# How a Nanobody Meets a Two-Helix Surface

## The covered surface

The surface at stake here is a patch formed by two helical stretches and the loops beside them, on a bacterial DUF433 domain-containing protein. The binder that covers it is a nanobody, a single antibody domain with three variable loops, CDR1 to CDR3. Every structure and every effect on binding described here was computed, not measured in a laboratory.

Target sequence: MFDRITFDPKIMGGRACIRGMRITVSLVVSLVANGMSVQEILAAYPYLEAEDIKASLQYQLSTSML

Starting binder sequence: QVQLVESGGGLVQAGDSLRLSCAASGLSSSPNIMGWFRQAPGREREFVASITSSGGRIYGTDSVKGRFAISRDNAKNTMYLQMNSLKPEDTAVYYCAAVYLNPSGPLSNYWGQGTQVTVSS

Predicted complex (target, then binder):
Amino acid sequence: MFDRITFDPKIMGGRACIRGMRITVSLVVSLVANGMSVQEILAAYPYLEAEDIKASLQYQLSTSML
Amino acid sequence: QVQLVESGGGLVQAGDSLRLSCAASGLSSSPNIMGWFRQAPGREREFVASITSSGGRIYGTDSVKGRFAISRDNAKNTMYLQMNSLKPEDTAVYYCAAVYLNPSGPLSNYWGQGTQVTVSS
Repeated sequence: MFDRITFDPKIMGGRACIRGMRITVSLVVSLVANGMSVQEILAAYPYLEAEDIKASLQYQLSTSML
Repeated sequence: QVQLVESGGGLVQAGDSLRLSCAASGLSSSPNIMGWFRQAPGREREFVASITSSGGRIYGTDSVKGRFAISRDNAKNTMYLQMNSLKPEDTAVYYCAAVYLNPSGPLSNYWGQGTQVTVSS
């Protein structure tokens, strides 16, 4: 769960990604922000899990709190 | 200059309910996502719940999902967290957060100052 966010300089320039995939946290949060439900996101991105979406929200919103 | 102001925290007994509010001001439009985080002393911040401008809800854990309910009033730019059946482990500072999707695509994140919730056994 807490290990779902990965940072690899070879992947998306080291941006926060999901479980070593070329899918950024910001992309996932943007899908939620545009009104996609968890079910719609999982249908469009079948390698994602519901816990990935929760982890993305946790990471994105947490990193702005100094 | 966006401001988020939490209110509704306090000291309560186990089993009690509290309703937290987060008022957003200084926005030109409603935030795309609003949500709640909490942080207990010596622990990492924990995602509690989020709600989109269209009403879509995501809860951090099953324990929270059965006891807490997130809602928002877009006309007032205010988000609420109804907390029922409170337990001592819910004791934390609760922070509201907002995410705004800018027309050019970047996300903007905003935070409140936090409100203390203390649940005694």

Residues are numbered sequentially along each chain. The target's first stretch runs from S26 to V38 and offers small and greasy side chains such as V29, V32 and A33. The second, from I53 to S64, offers L57 and L61 alongside polar Q58, Q60 and S64. In the starting model, the binder's N32 and I33 (CDR1) met the target's V32–A33 region, T52 and I58 (CDR2) covered V32 and its neighbors, and L107 and N109 (CDR3) reached S26, V29, Q60 and S64. Framework residues F37, F47 and W111 rested on the second stretch. This was the first baseline.

## CDR1 and CDR3 at the two helices

The first mutant combined N32A, I33P and N109Q. Where these were made, this binder's predicted affinity slipped, and the baseline stayed in place. In the baseline, N32's side chain hydrogen-bonded to the backbone of the target's A33, I33 rested against V32 and A33, and N109 bonded to Q60's backbone and to S64. The mutant could not be placed reliably, so its new contacts are unknown. One likely factor is that alanine's side chain cannot form the hydrogen bond that N32 made, but the three mutations were not separated.

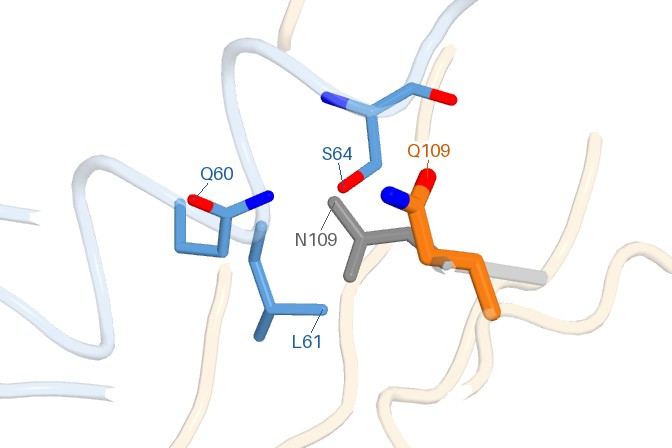
Close-up of N109Q, with the old side chain in gray, the new one in orange and the target's Q60, L61 and S64 in blue. Each close-up shows one of several predicted models, with close polar atoms joined by dashes; a bond that most other predictions lack is treated as absent in the text.

The next mutant carried a single mutation in CDR1, G35L. It seemed to enhance predicted affinity by a large margin, and it became the new baseline. Glycine had no steady contact with the target, whereas L35 lay against the target's L57 and L61. The gain probably came from putting a greasy side chain against two others. Nearby, F47 gained a backbone hydrogen bond to Q58 and N109 came to rest on L61, while L107 let go of Q60.

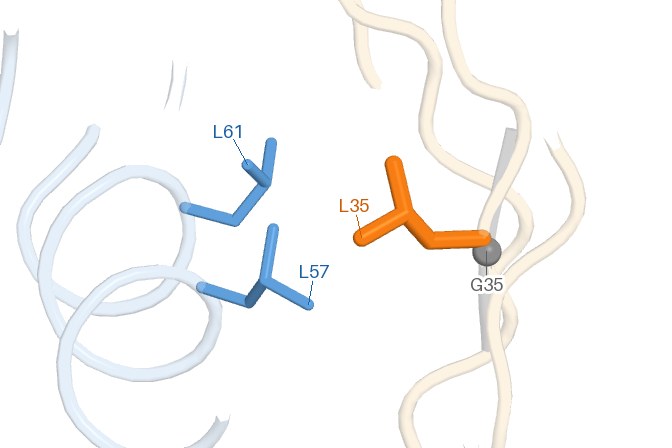
Close-up of G35L beside the target's L57 and L61.

I33Q, Y59Q, A97F and N109V came next, together. Carrying them, the complex with the target was predicted to be far less stable than the running best, so the baseline was kept. It had I33 against V32 and A33, a backbone hydrogen bond from Y59 to K54, A97 against L61, and N109 bonded to Q60. No dependable model of the mutant emerged to show what replaced these. Valine's side chain cannot hydrogen-bond, which may have cost the link at Q60, though any of the four mutations could have contributed.

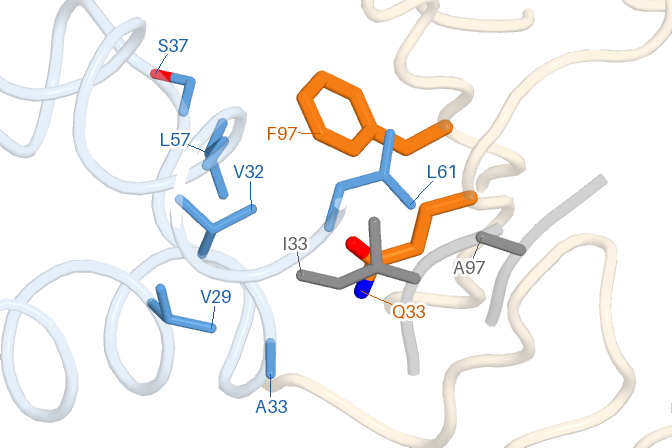
Close-up of I33Q and A97F, with the target's V29, V32, A33, S37, L57 and L61.

## CDR2 over V32 and G35

T52Q was then tried alone in CDR2. Where it was made, this binder's predicted affinity was preserved, and the baseline did not change. T52 had simply rested on the target's V32. Q52 kept that contact, touched G35 as well, and used its side chain to hydrogen-bond to the backbone of V32 and M36. Why these additions brought no clear predicted gain is not evident from the contacts.

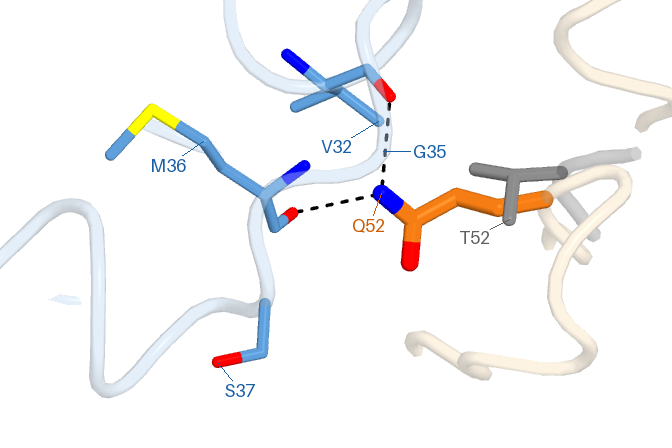
Close-up of T52Q, with the target's V32, G35, M36 and S37.

The following mutant joined S50Y in CDR2 to A98Y and L107F in CDR3. Together they seemed to diminish predicted affinity severely, and the baseline stood. The new side chains did find contacts: Y50 reached V32 and L57, and F107 spread over S26, V29, S30 and Q60, where L107 had met V29. Y98 only grazed L61, as A98 had. Elsewhere, however, N32 lost its hydrogen bond to A33 and F47 came away from L57. Perhaps the larger aromatic rings displaced their neighbors, but the model cannot say which one mattered.

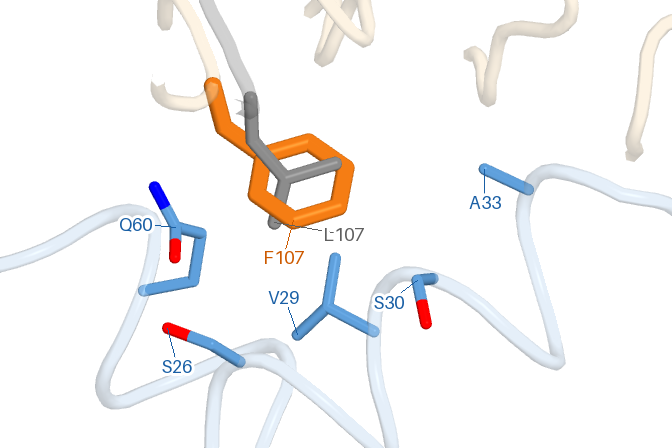
Close-up of L107F, with the target's S26, V29, S30, A33 and Q60.

T52S returned to position 52 by itself. Carrying it, the complex with the target was predicted to be about as stable as the running best, and the baseline was retained. The shorter S52 made only light contact with V32 and G35. Meanwhile the side chain of the binder's S54 formed a hydrogen bond to G35's backbone, which may have offset the thinner contact at V32.

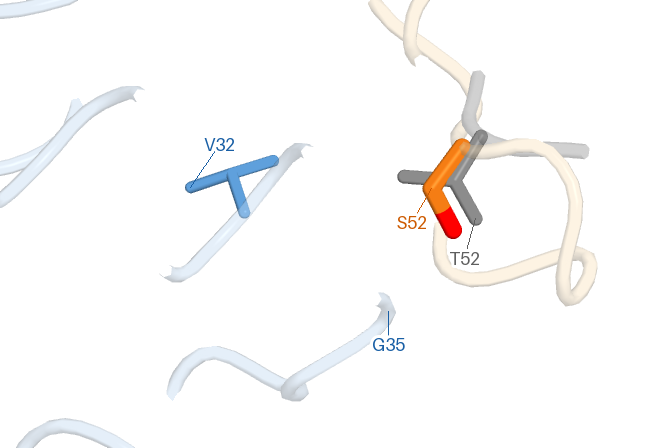
Close-up of T52S, with the target's V32 and G35.

Position 52 changed again in a mutant with T52F, S54N, L101R and S104G. Where these four were made, this binder's predicted affinity slipped, and the baseline carried on. F52 covered V32 and L57, and N54's side chain bonded to G35's backbone. L101 had rested on the target's A33; R101 instead hydrogen-bonded to the target's S30. Position 104 had no steady contact before or after. Against these gains, L35 and F47 both lost L57, and R45 lost its backbone bond to Q58. Bulky F52 may have crowded L35 away from L57, but the mutations were not tested apart.

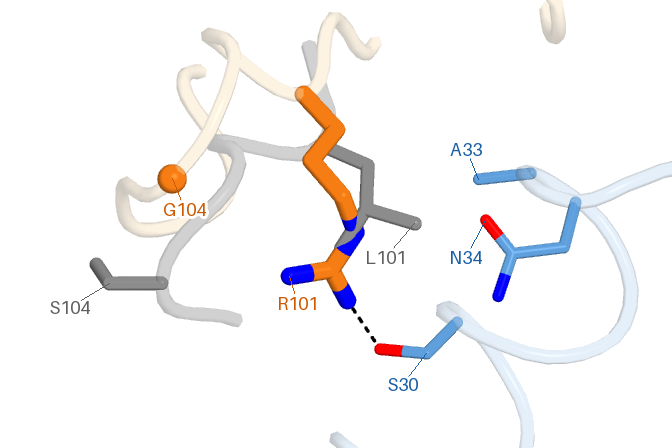
Close-up of L101R and S104G, with the target's S30, A33 and N34.

## Position 35 beside L57 and L61

The next mutant brought L35G together with Y100G and N102P in CDR3. The trio seemed to diminish predicted affinity severely, so the baseline was left alone. L35 had been resting on L57 and L61, while Y100 and N102 had no steady contact with the target. The mutant's own pose was too uncertain to read. Since glycine has no side chain to cover the two leucines, its return is a plausible cause, though not an isolated one.

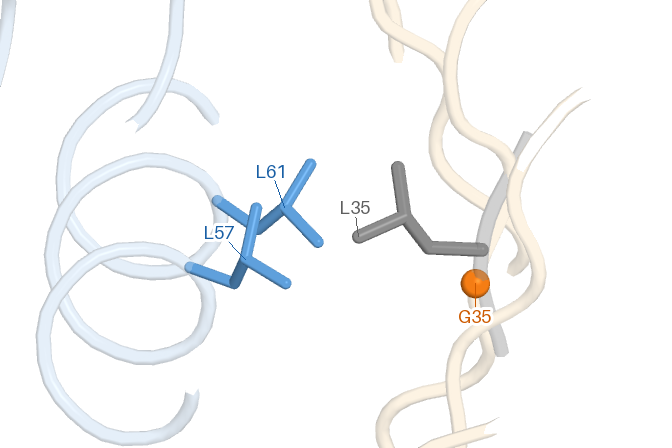
Close-up of L35G, with the target's L57 and L61.

L35N followed, alongside I58V, L101S and N109S. Carrying them, the complex with the target was predicted to be far less stable than the running best, and the baseline held. Before the change, L35 covered L57 and L61, I58 touched V38 and K54, L101 lay on A33, and N109 bonded to Q60. Again the modelled complex was too unsure to reveal new contacts. Polar asparagine is a poor match for two leucines, which may be part of the loss, but four positions had changed.

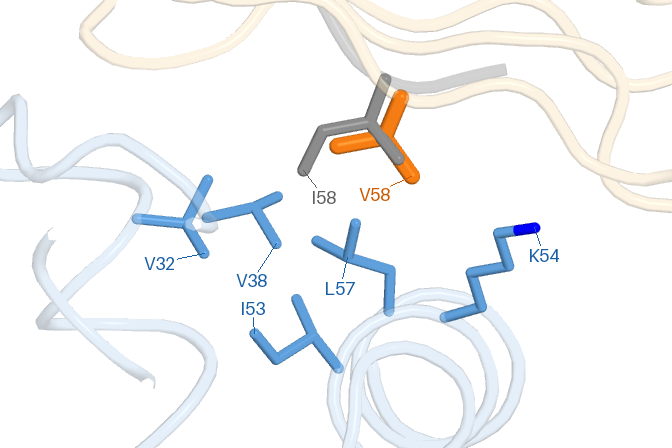
Close-up of I58V, with the target's V32, V38, I53, K54 and L57.

## CDR1 and CDR2 along the first helix

P31S in CDR1, T52Q in CDR2, and Y100E and N102G in CDR3 were made together. Where they were combined, this binder's predicted affinity climbed, and the mutant became the new baseline. P31 had no steady contact, whereas S31 hydrogen-bonded to the target's N34. Q52 again bonded to the backbone of V32 and M36. Positions 100 and 102 stayed clear of steady contact. N32 exchanged its side-chain bond to A33 for a backbone-to-backbone one, and F47 lost its backbone bond to Q58. The polar serine's bond to N34 may have helped, but no mutant isolated it; T52Q alone had earlier made no clear difference.

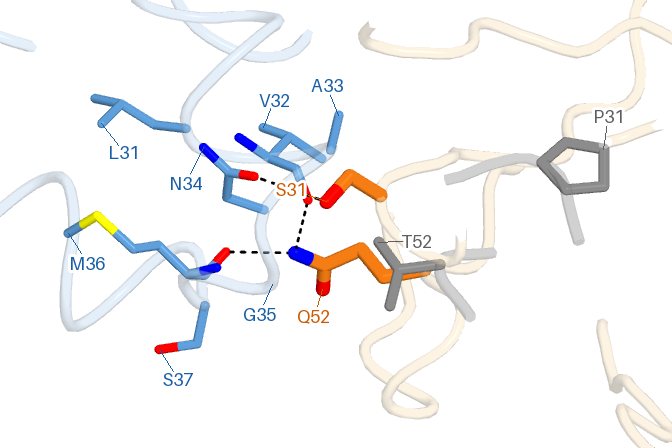
Close-up of T52Q and P31S, with the target's L31, V32, A33, N34, G35, M36 and S37.

I33K was made alone. It seemed to diminish predicted affinity severely, and the baseline was unchanged. I33 had rested against the target's V32 and A33. Although the mutant's pose was unreliable, the single change ties the predicted loss to this position. A charged lysine probably suits that greasy spot badly.

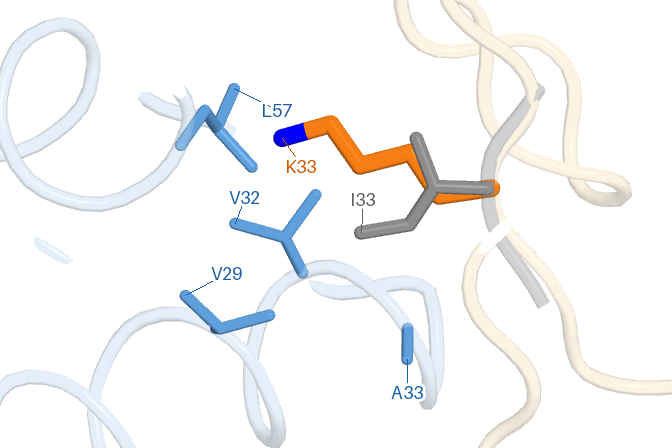
Close-up of I33K laid onto the earlier design's pose, with the target's V29, V32, A33 and L57.

N32V, S50V and L107M formed the next mutant. Carrying them, the complex with the target was predicted to be less stable than the running best, and the baseline remained. V32 of the binder only brushed the target's A33, without N32's backbone bond. V50 touched L57 as lightly as S50 had, and M107 kept L107's contacts with S26, V29 and Q60. Elsewhere, I58 and Y59 lost their links to K54, and V99 left Q60. The looser hold around A33 and K54 fits the predicted loss, without showing which mutation caused it.

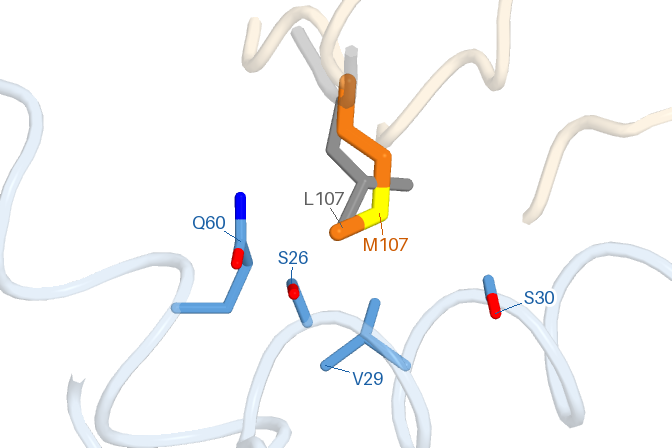
Close-up of L107M, with the target's S26, V29, S30 and Q60.

S30N, S31N, I33G and S108G were then combined. Where they were made, this binder's predicted affinity slipped a long way, so the baseline was kept. The binder's S30 had touched A33 lightly, S31 had bonded to N34, and I33 had rested on V32 and A33; S108 had no steady contact. What the new residues did could not be modelled with confidence. Glycine at 33 leaves no side chain to cover V32 and A33, a probable but unseparated contributor.

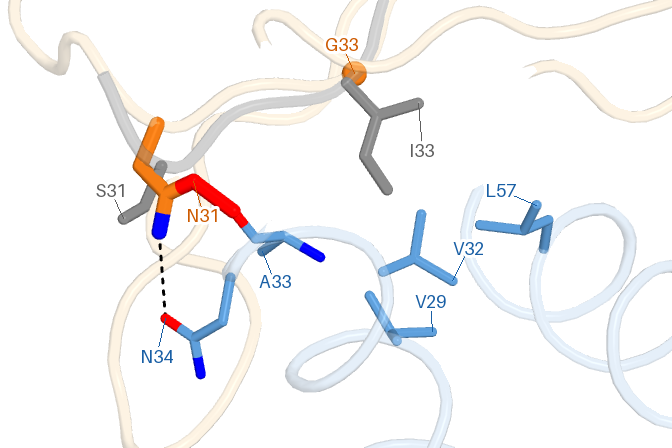
Close-up of I33G and S31N, with the target's V29, V32, A33, N34 and L57.

## CDR3 beside Q60 to S64

The next mutant joined I33V and Q52R to L107I and N109Y. They seemed to diminish predicted affinity severely, and the baseline persisted. It had I33 on V32 and A33, Q52 bonded to the backbone of V32 and M36, L107 on S26, V29 and Q60, and N109 bonded to Q60 and resting on L61. The replacement contacts could not be trusted. Tyrosine is much bulkier than asparagine and may not have fitted at 109, but the loss cannot be divided among the four.

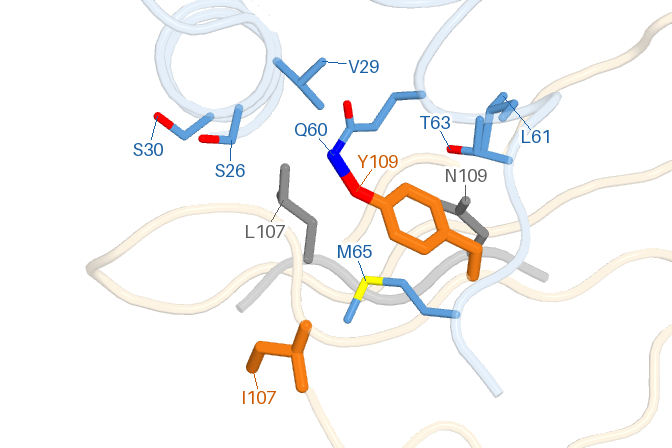
Close-up of N109Y and L107I, with the target's S26, V29, S30, Q60, L61, T63 and M65.

R57T in CDR2 was paired with S104G and P106S in CDR3. Carrying them, the complex with the target was predicted to be more stable than the running best, and this mutant became the new baseline. None of the three positions had a steady contact with the target, before or after. The one gain lay elsewhere: N109 formed a hydrogen bond to T63. The contacts do not explain how the mutations led to it, or which was responsible.

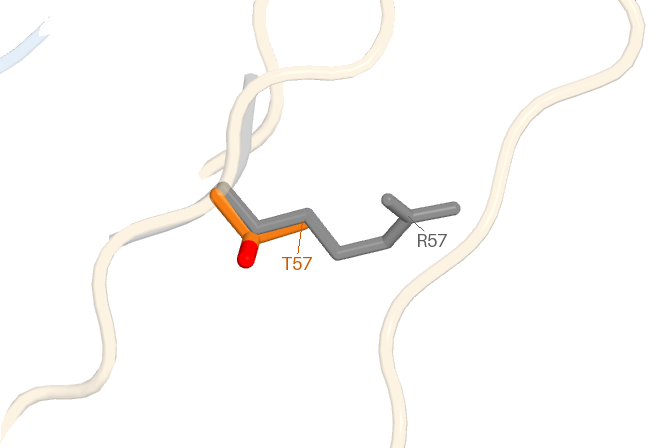
Close-up of R57T, where no target residue is close enough to be drawn.

S31K, I58F and N109F were tried together. Where they were made, this binder's predicted affinity slipped drastically, and the baseline stayed. K31 kept the bond to N34 and lay against it. F58 gave up K54 but covered V32, V38 and I53. F109 still rested on Q60, L61 and S64, yet N109's hydrogen bonds to Q60, T63 and S64 were gone. Phenylalanine's side chain cannot form such bonds, which probably contributed, though the mutations were not separated.

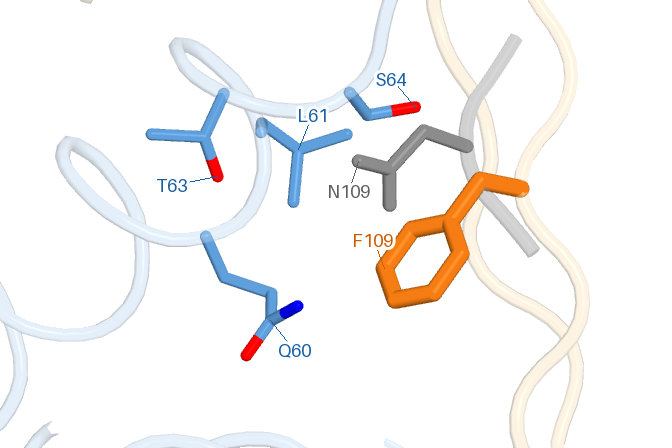
Close-up of N109F, with the target's Q60, L61, T63 and S64.

## The assembled interface

The best design overall was the baseline set by R57T, S104G and P106S. It also carried G35L, P31S, T52Q, Y100E and N102G, and was predicted to bind far better than the starting binder.

Final binder sequence: QVQLVESGGGLVQAGDSLRLSCAASGLSSSSNIMLWFRQAPGREREFVASIQSSGGTIYGTDSVKGRFAISRDNAKNTMYLQMNSLKPEDTAVYYCAAVELGPGGSLSNYWGQGTQVTVSS

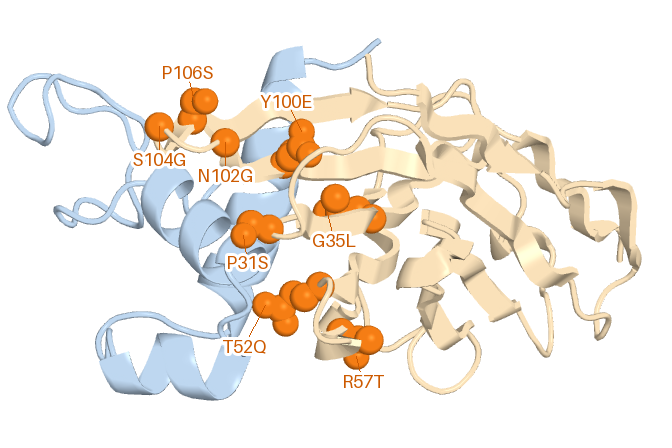
The whole final complex, with the target in pale blue, the binder in pale orange and the side chains that differ from the start as orange spheres.

## What this target wants from a binder

The predictions favor a greasy side chain at binder position 35, facing the target's L57 and L61. Leucine brought a large predicted gain by itself, while glycine and asparagine appeared only in losing groups. They also favor keeping I33 against V32 and A33. Lysine failed there alone, and proline, glutamine, glycine and valine all sat in losing combinations.

At 109, asparagine is favored for its hydrogen bonds around Q60, T63 and S64. Glutamine, valine, serine, tyrosine and phenylalanine all accompanied predicted losses, though never alone. L107 likewise looks worth keeping against S26 and V29, with the same reservation.

Position 52 is more forgiving: threonine, serine and glutamine were predicted to be nearly equal when tested singly. Phenylalanine and arginine there came only with losing groups. A small polar serine at 31 can reach N34, but its benefit was never isolated.

The clearest thing to avoid is a charge at position 33. Large aromatic side chains at the contact positions also deserve caution, since they found new contacts while others were lost. Finally, positions without contacts, such as 57, 104 and 106, may still matter, for reasons the models leave open.